# Shaping a nanobody against Immunity protein 8

The target is Immunity protein 8 from Nitrobacteraceae, or possibly one domain of it.

Target sequence: MKAKVYEGQRTIDGVAVTVDGRTLSTYEEIEQFARTGFEWSYEGEAPRQLAFALLFDHCGDKEIARALSEPFMRSIVANFDNDWALDSNDLDVTITALTNH

The site spans helices, strands and adjoining loops, mixing hydrophobic and acidic side chains. The binder is a nanobody, numbered sequentially rather than by an antibody scheme.

Starting design: EVQLLESGGGEVQPGGSLRLSCAASGFTLSDYYMSWYRQAPGKQREWVSIILIGDGTSYAESVKGRFTISRDNAKNTLYLQMSSLRAEDTAVYYCARIDLSGIKVSFLLAAKYWGQGTLVTVKP

Computed backbone of the complex, before any changes:
Amino acid sequence: MKAKVYEGQRTIDGVAVTVDGRTLSTYEEIEQFARTGFEWSYEGEAPRQLAFALLFDHCGDKEIARALSEPFMRSIVANFDNDWALDSNDLDVTITALTNH
Amino acid sequence: EVQLLESGGGEVQPGGSLRLSCAASGFTLSDYYMSWYRQAPGKQREWVSIILIGDGTSYAESVKGRFTISRDNAKNTLYLQMSSLRAEDTAVYYCARIDLSGIKVSFLLAAKYWGQGTLVTVKP
């Protein structure tokens, strides 16, 4: 698969986050920032967990995903509305932007 | 009402420089991700550069090292400094506002507000 699409939705039963239609892992066993799962639209531990999960699922590198989790949270995840989507190219562009000033 | 107005295009020789401007009105530019795109005759519009709310920047590989995106928040204006211009840089350049709300597939495809564009021509 040449590109992944990540999606998040707020539902009556809570949030749902998917990658190409499959539930996205929190990856808390790799690095844990929150015990409460994913959140977005603010800065905090649960939004940081989502940022980490997106980065790690995309790049497969724990140290890169950890290092960028906070700035990715602040720049992207904190600014999501109720429903959101982004793809692998969005992630590549954002990772580069977060490492360049 | 959201408006974007590009300016600064023109004709240049290979190796030359231009600075494009994008005056924004109806919103505070620093609250949004802003991007430049370009479209050569007969080709698809392509992404050129983005600046994030925190001023982090990213560039398409074809322009990296030659173009610099920046903004002046006091003037509510986005810039693209272009240098070492080549014939393949000939295109209409557009600035765009990236909205993270209501995105269907990709936030780089979510731009709803575009200027009319400014033409850059690099002579053969």

Initially, binder Tyr33 in CDR1, framework Trp47 and the CDR2 loop meet the target's helices, while CDR3 reaches from target Ile76 across Ala85 to Asp90 and Val93. All structures and outcomes here are computed, not measured.

## Step 1: K104G

Binder Lys104, in CDR3, only grazes target Ala85. Replacing it with glycine leaves predicted affinity about the same. Gly104 keeps that faint contact, suggesting that the lysine side chain contributes little. The starting design is retained.

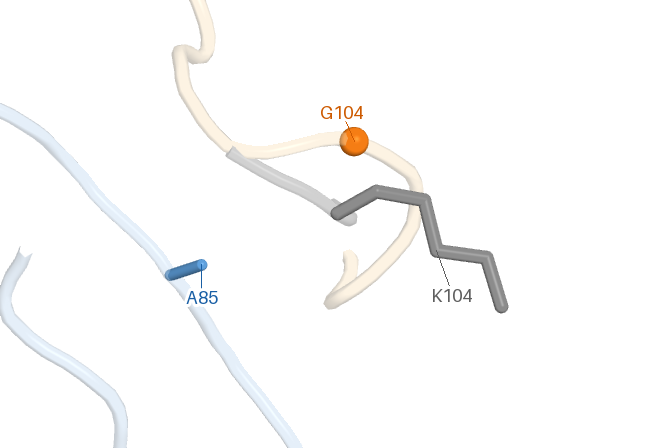
K104G beside target Ala85, with the old side chain in gray, the new in orange and the target in blue. These views use one predicted model apiece and draw its polar contacts as dashes; the discussion ignores those that don't recur across predictions.

## Step 2: L52Y, S58K and S101R

In CDR2, Leu52 rests on target Ala97 and Leu98, while binder Ser58 hydrogen-bonds to the backbone of target Val93 and contacts Thr96 and Ala97. In CDR3, Ser101 meets target Asp81. The variant comes out far behind in the prediction and is dropped. It cannot be placed reliably, perhaps because the larger CDR2 residues crowd the helix.

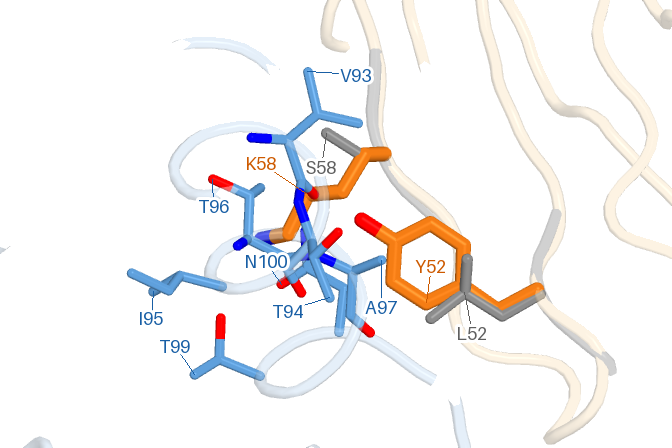
S58K and L52Y laid onto the earlier pose, near target Val93, Thr96 and Ala97.

## Step 3: G56A

Gly56 in CDR2 lightly brushes target Ala97 and Asn100. With alanine here, predicted affinity increases, and this becomes the best design so far. Ala56 settles against target Ala97 and His101, although binder Leu52 loses target Leu98 and binder Ser58 loses target Thr96. The added methyl group probably fills a small gap.

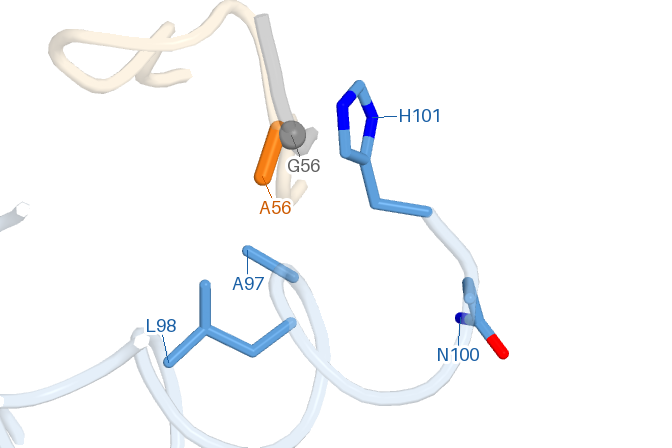
G56A with target Ala97, Leu98, Asn100 and His101.

## Step 4: L52K, S58R and S101G

Binder Leu52, Ser58 and Ser101 lie against target Ala97, Val93 and Asp81, respectively. Mutated together, they give a design that greatly underperforms the G56A design in silico and has no dependable placement. Long, charged residues may suit this hydrophobic helix face poorly, though no single mutation can be blamed.

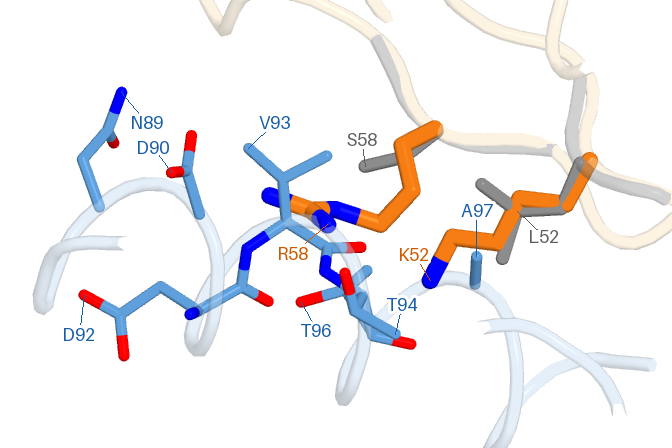
S58R and L52K superimposed on the earlier pose, with target Asp90, Val93 and Ala97.

## Step 5: A56M, L100N and K104W

Binder Ala56 contacts target Ala97 and His101, binder Leu100 leans on target Asn79, and binder Lys104 skims target Ala85. The triple mutant is expected to be a much weaker binder. Its position is uncertain, so the contacts offer no explanation. Methionine might overfill the space that alanine fits.

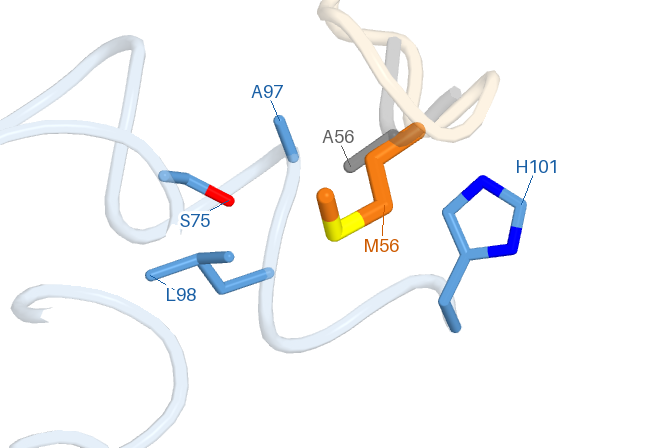
A56M with target Ser75, Ala97, Leu98 and His101.

## Step 6: D55A

Asp55 in CDR2 makes only glancing contact with target His101. The alanine variant is inferior by the score, so aspartate stays. Ala55 touches the same histidine just as lightly, leaving the loss unexplained. Aspartate may help shape the loop, as it often does in turns.

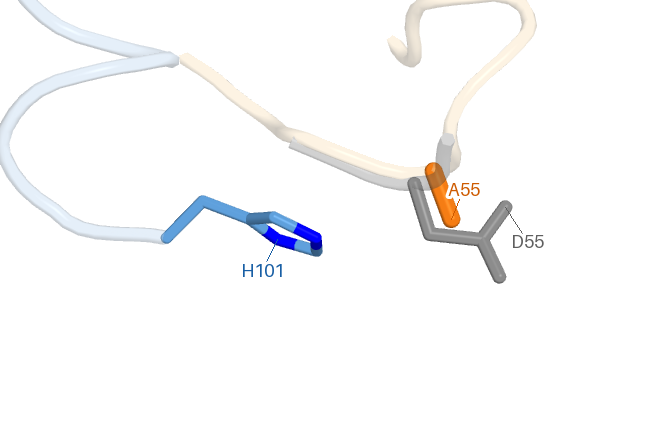
D55A next to target His101.

## Step 7: S58A

Binder Ser58 sits against target Val93 and Ala97, hydrogen-bonding to the valine's backbone. Predicted affinity decreases with alanine, and serine is kept. Ala58 holds only target Ala97, so losing the bond and the packing at Val93 is the likely cost.

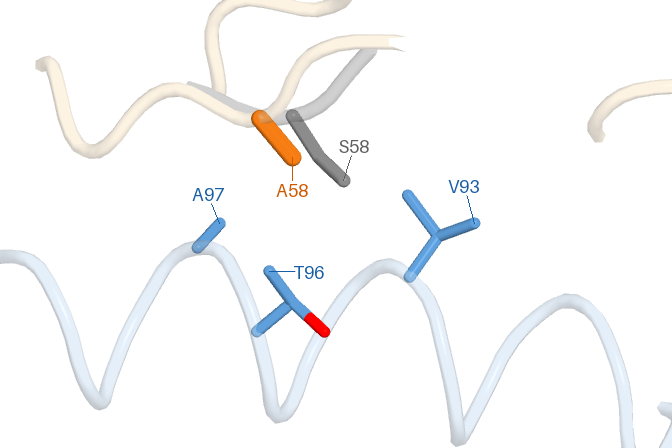
S58A facing target Val93, Thr96 and Ala97.

## Step 8: G54R, T57V and K104L

The backbone of binder Gly54 hydrogen-bonds to target His101, while binder Thr57 and Lys104 graze target Ala97 and Ala85, respectively. This combination falls far behind in the prediction. Arg54 keeps the backbone bond and forms a salt bridge with target Glu43, but also presses against positively charged target Arg74. Binder Val57 and Leu104 remain peripheral. Charge repulsion or lost glycine flexibility could outweigh the salt bridge, and the other mutations may add to the cost.

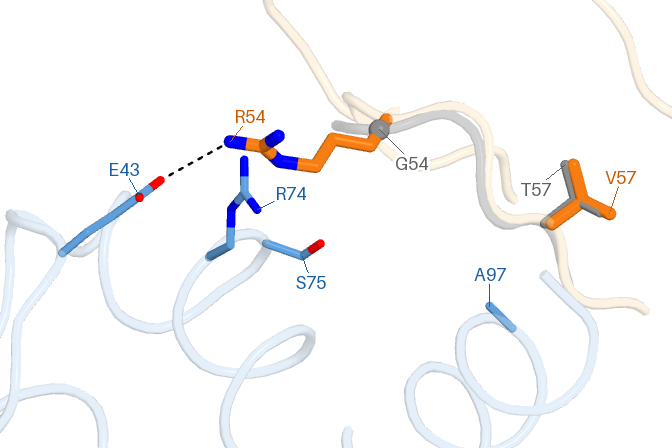
G54R and T57V with target Glu43, Arg74, Ser75 and Ala97.

## Step 9: V105K

Val105 in CDR3 loosely borders target Val5, Ala85 through Asp87, and Asp90. Lysine performs about equally in silico and is not adopted. Lys105 lies against target Val5 and makes a backbone-to-backbone hydrogen bond with target Asp87, so closer contacts need not bring a predicted gain.

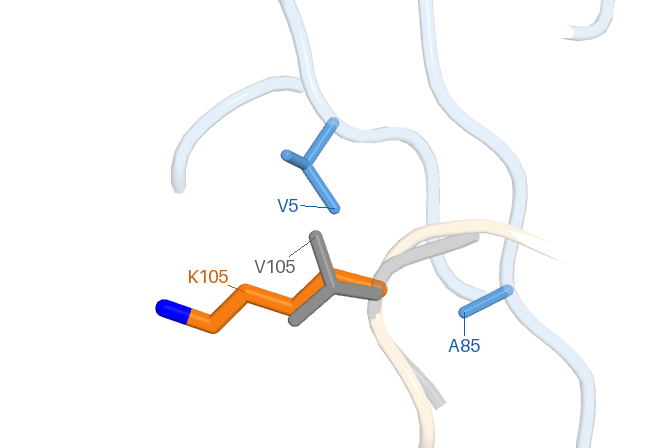
V105K near target Val5 and Ala85.

## Step 10: K104F

Phenylalanine replaces binder Lys104, which just reaches target Ala85. The result is expected to be a weaker binder. Phe104 merely brushes target Ala85 and Leu86, so its hydrophobic ring probably finds little burial in return for the lost charge.

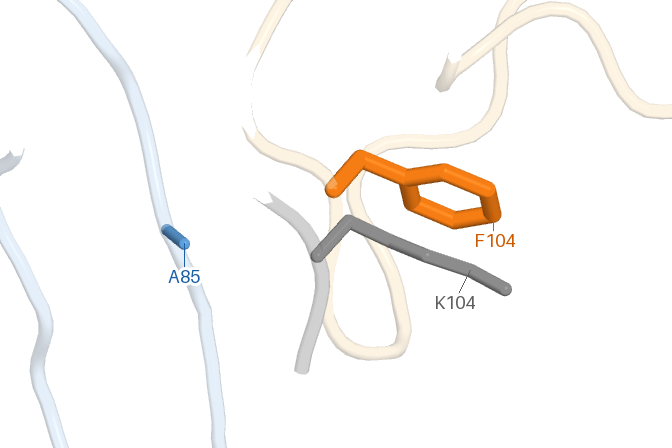
K104F beside target Ala85.

## Step 11: S58F, S101G and G102E

Binder Ser58 bonds to target Val93, while CDR3 Ser101 contacts target Asp81 and CDR3 Gly102 skims target Asp83. Predicted affinity drops sharply with these mutations, and no trustworthy arrangement emerges. Plausible causes include a ring too large for position 58 and a glutamate introduced near the target's aspartates.

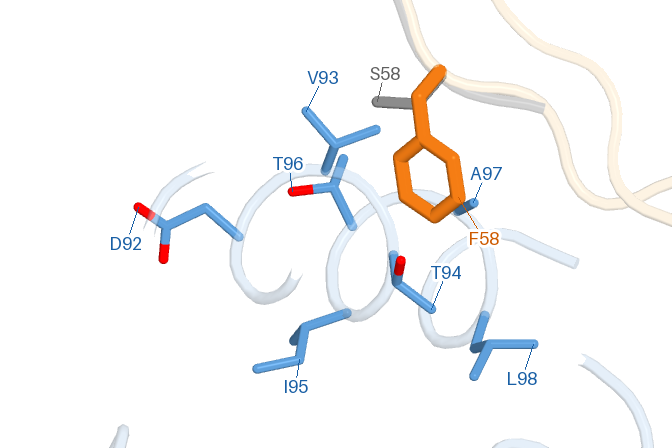
S58F laid onto the earlier pose, along target Asp92 through Leu98.

## Step 12: S106E

Ser106 in CDR3 rests on target Asp87 and hydrogen-bonds to target Asp90. The glutamate variant underperforms in silico. Glu106 gives up both contacts and only grazes target Ala85. Binder Leu100 and Phe107 also lose their hold on target Asn79 and Ile76, respectively. Repulsion from the aspartates likely displaces the loop.

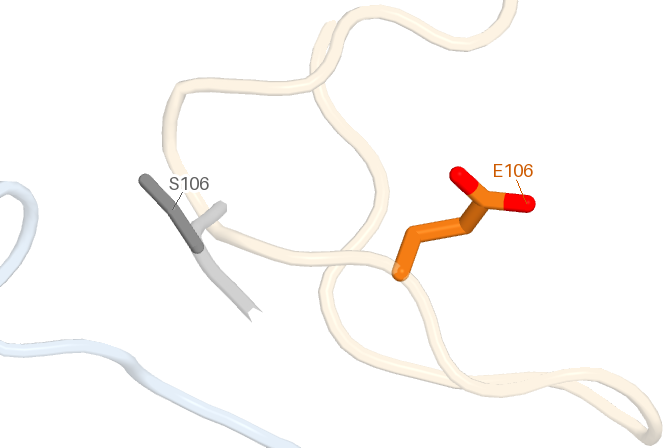
S106E, with the old binder laid onto the new pose.

## Step 13: L52Q, S58R and I103R

Binder Leu52 and Ser58 both contact target Ala97, with the serine also bonded to target Val93. Binder Ile103 has no consistent partner in the best design so far. The variant is far inferior by the score and cannot be positioned with confidence. Arginine at 58 is again a suspect, though its effect is not isolated.

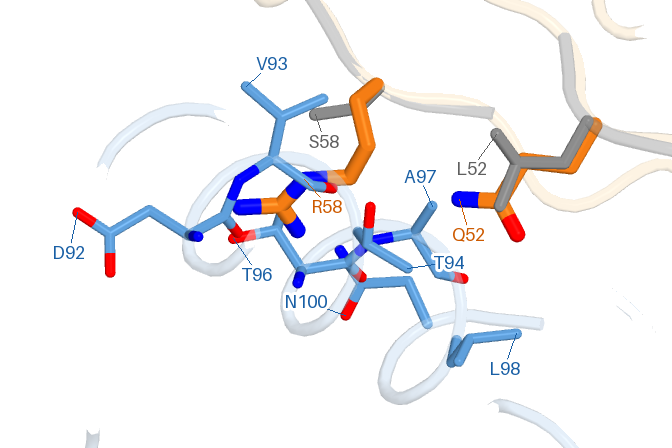
S58R and L52Q superimposed on the earlier pose, near target Val93, Ala97 and Leu98.

## Step 14: K104L

Binder Lys104, at the edge of target Ala85, now changes to leucine alone. The design comes out behind in the prediction. Leu104 gains no contact. Since glycine is tolerated but phenylalanine and leucine are unfavorable, the trouble seems to be exposed hydrophobic bulk more than lost charge.

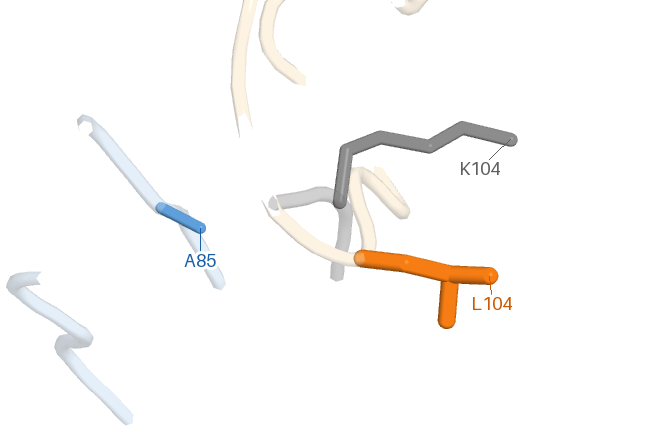
K104L beside target Ala85.

## Step 15: I53T, L100I and S106G

Binder Ile53 brushes target Ser75 and Asn79, binder Leu100 meets target Asn79, and binder Ser106 engages target Asp87 and Asp90. Together the mutations lower predicted affinity. Ile100 adds contact with target Ile76, but Thr53 has no stable partner, and Gly106 lacks the hydroxyl that bonds to target Asp90. These losses may outweigh the gain.

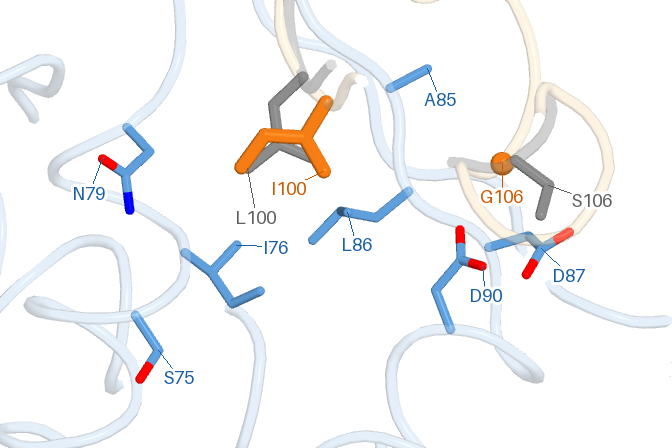
L100I and S106G with target Ile76, Asn79, Asp87 and Asp90.

## Step 16: S58V

Valine replaces binder Ser58, the hydrogen-bond partner of target Val93. The variant is expected to be a far weaker binder, and its placement is unreliable. Alanine also lacks the hydroxyl yet costs less, which suggests that even a modest branched side chain is too bulky here.

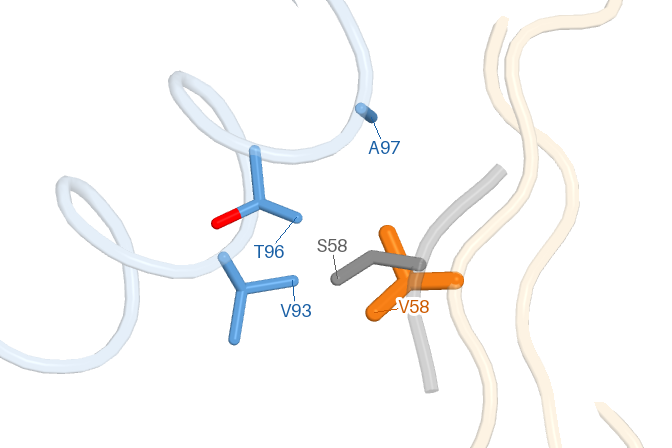
S58V facing target Val93, Thr96 and Ala97.

## Step 17: Y33L, S58A and L109Q

Binder Tyr33 lies against target Ser75 and Ile76 and hydrogen-bonds to their backbone. Binder Ser58 bonds to target Val93, and CDR3 Leu109 has no consistent target contact. The variant greatly outperforms the G56A design in silico and becomes the best design so far.

Leu33 contacts target Ile76, Ala58 contacts target Ala97, and Gln109 grazes target Asp87. Binder Leu52 regains target Leu98, and binder Val105 pairs its backbone with that of target Asp87. Smaller side chains may let the nanobody seat better despite the lost hydrogen bonds. S58A alone is unfavorable, so the gain apparently depends on Y33L, L109Q or both.

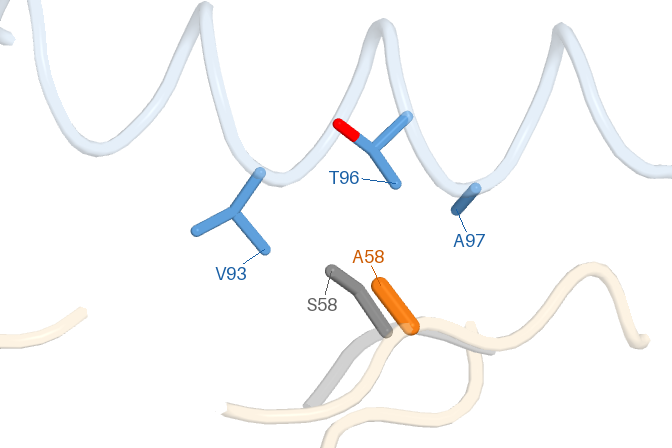
S58A within the triple mutant, with target Val93, Thr96 and Ala97.

## The resulting design

The overall best carries Y33L, G56A, S58A and L109Q. Its interface is modelled with confidence, and it is expected to be a much stronger binder than the starting design.

Final sequence: EVQLLESGGGEVQPGGSLRLSCAASGFTLSDYLMSWYRQAPGKQREWVSIILIGDATAYAESVKGRFTISRDNAKNTLYLQMSSLRAEDTAVYYCARIDLSGIKVSFLQAAKYWGQGTLVTVKP

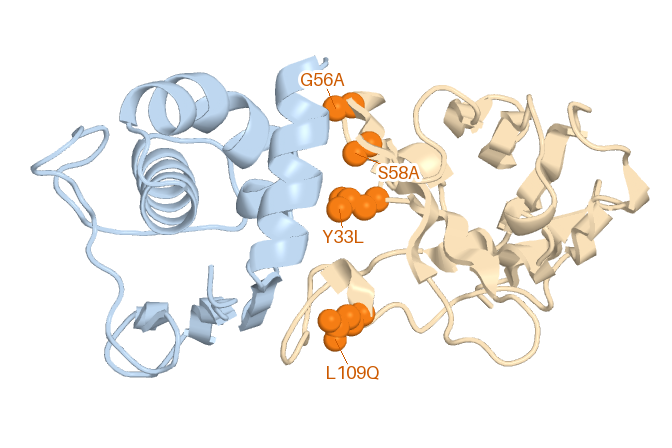
The final complex, with the target in pale blue, the binder in pale orange, and Y33L, G56A, S58A and L109Q as orange spheres.

## What this target wants from a binder

The predictions favor compact hydrophobic contacts along the helices: binder Leu33, Leu100 and Phe107 on target Ile76, binder Trp47 and Leu108 on target Val93, and binder Leu52 and Ala56 on target Ala97 and Leu98. Binder position 58 does best when very small, as serine or as alanine in the company of Leu33 and Gln109.

Along the acidic stretch, they favor neutral hydrogen-bonding groups. The backbones of binder Gly102 and Val105 pair with target Asp83 and Asp87, while binder Ser106 and the backbones of Phe107 and Leu108 converge on target Asp90.

In the binder, the predictions argue against branched or large residues at 58, negative charge at 106, hydrophobic bulk at 104 and trimming Asp55 to alanine.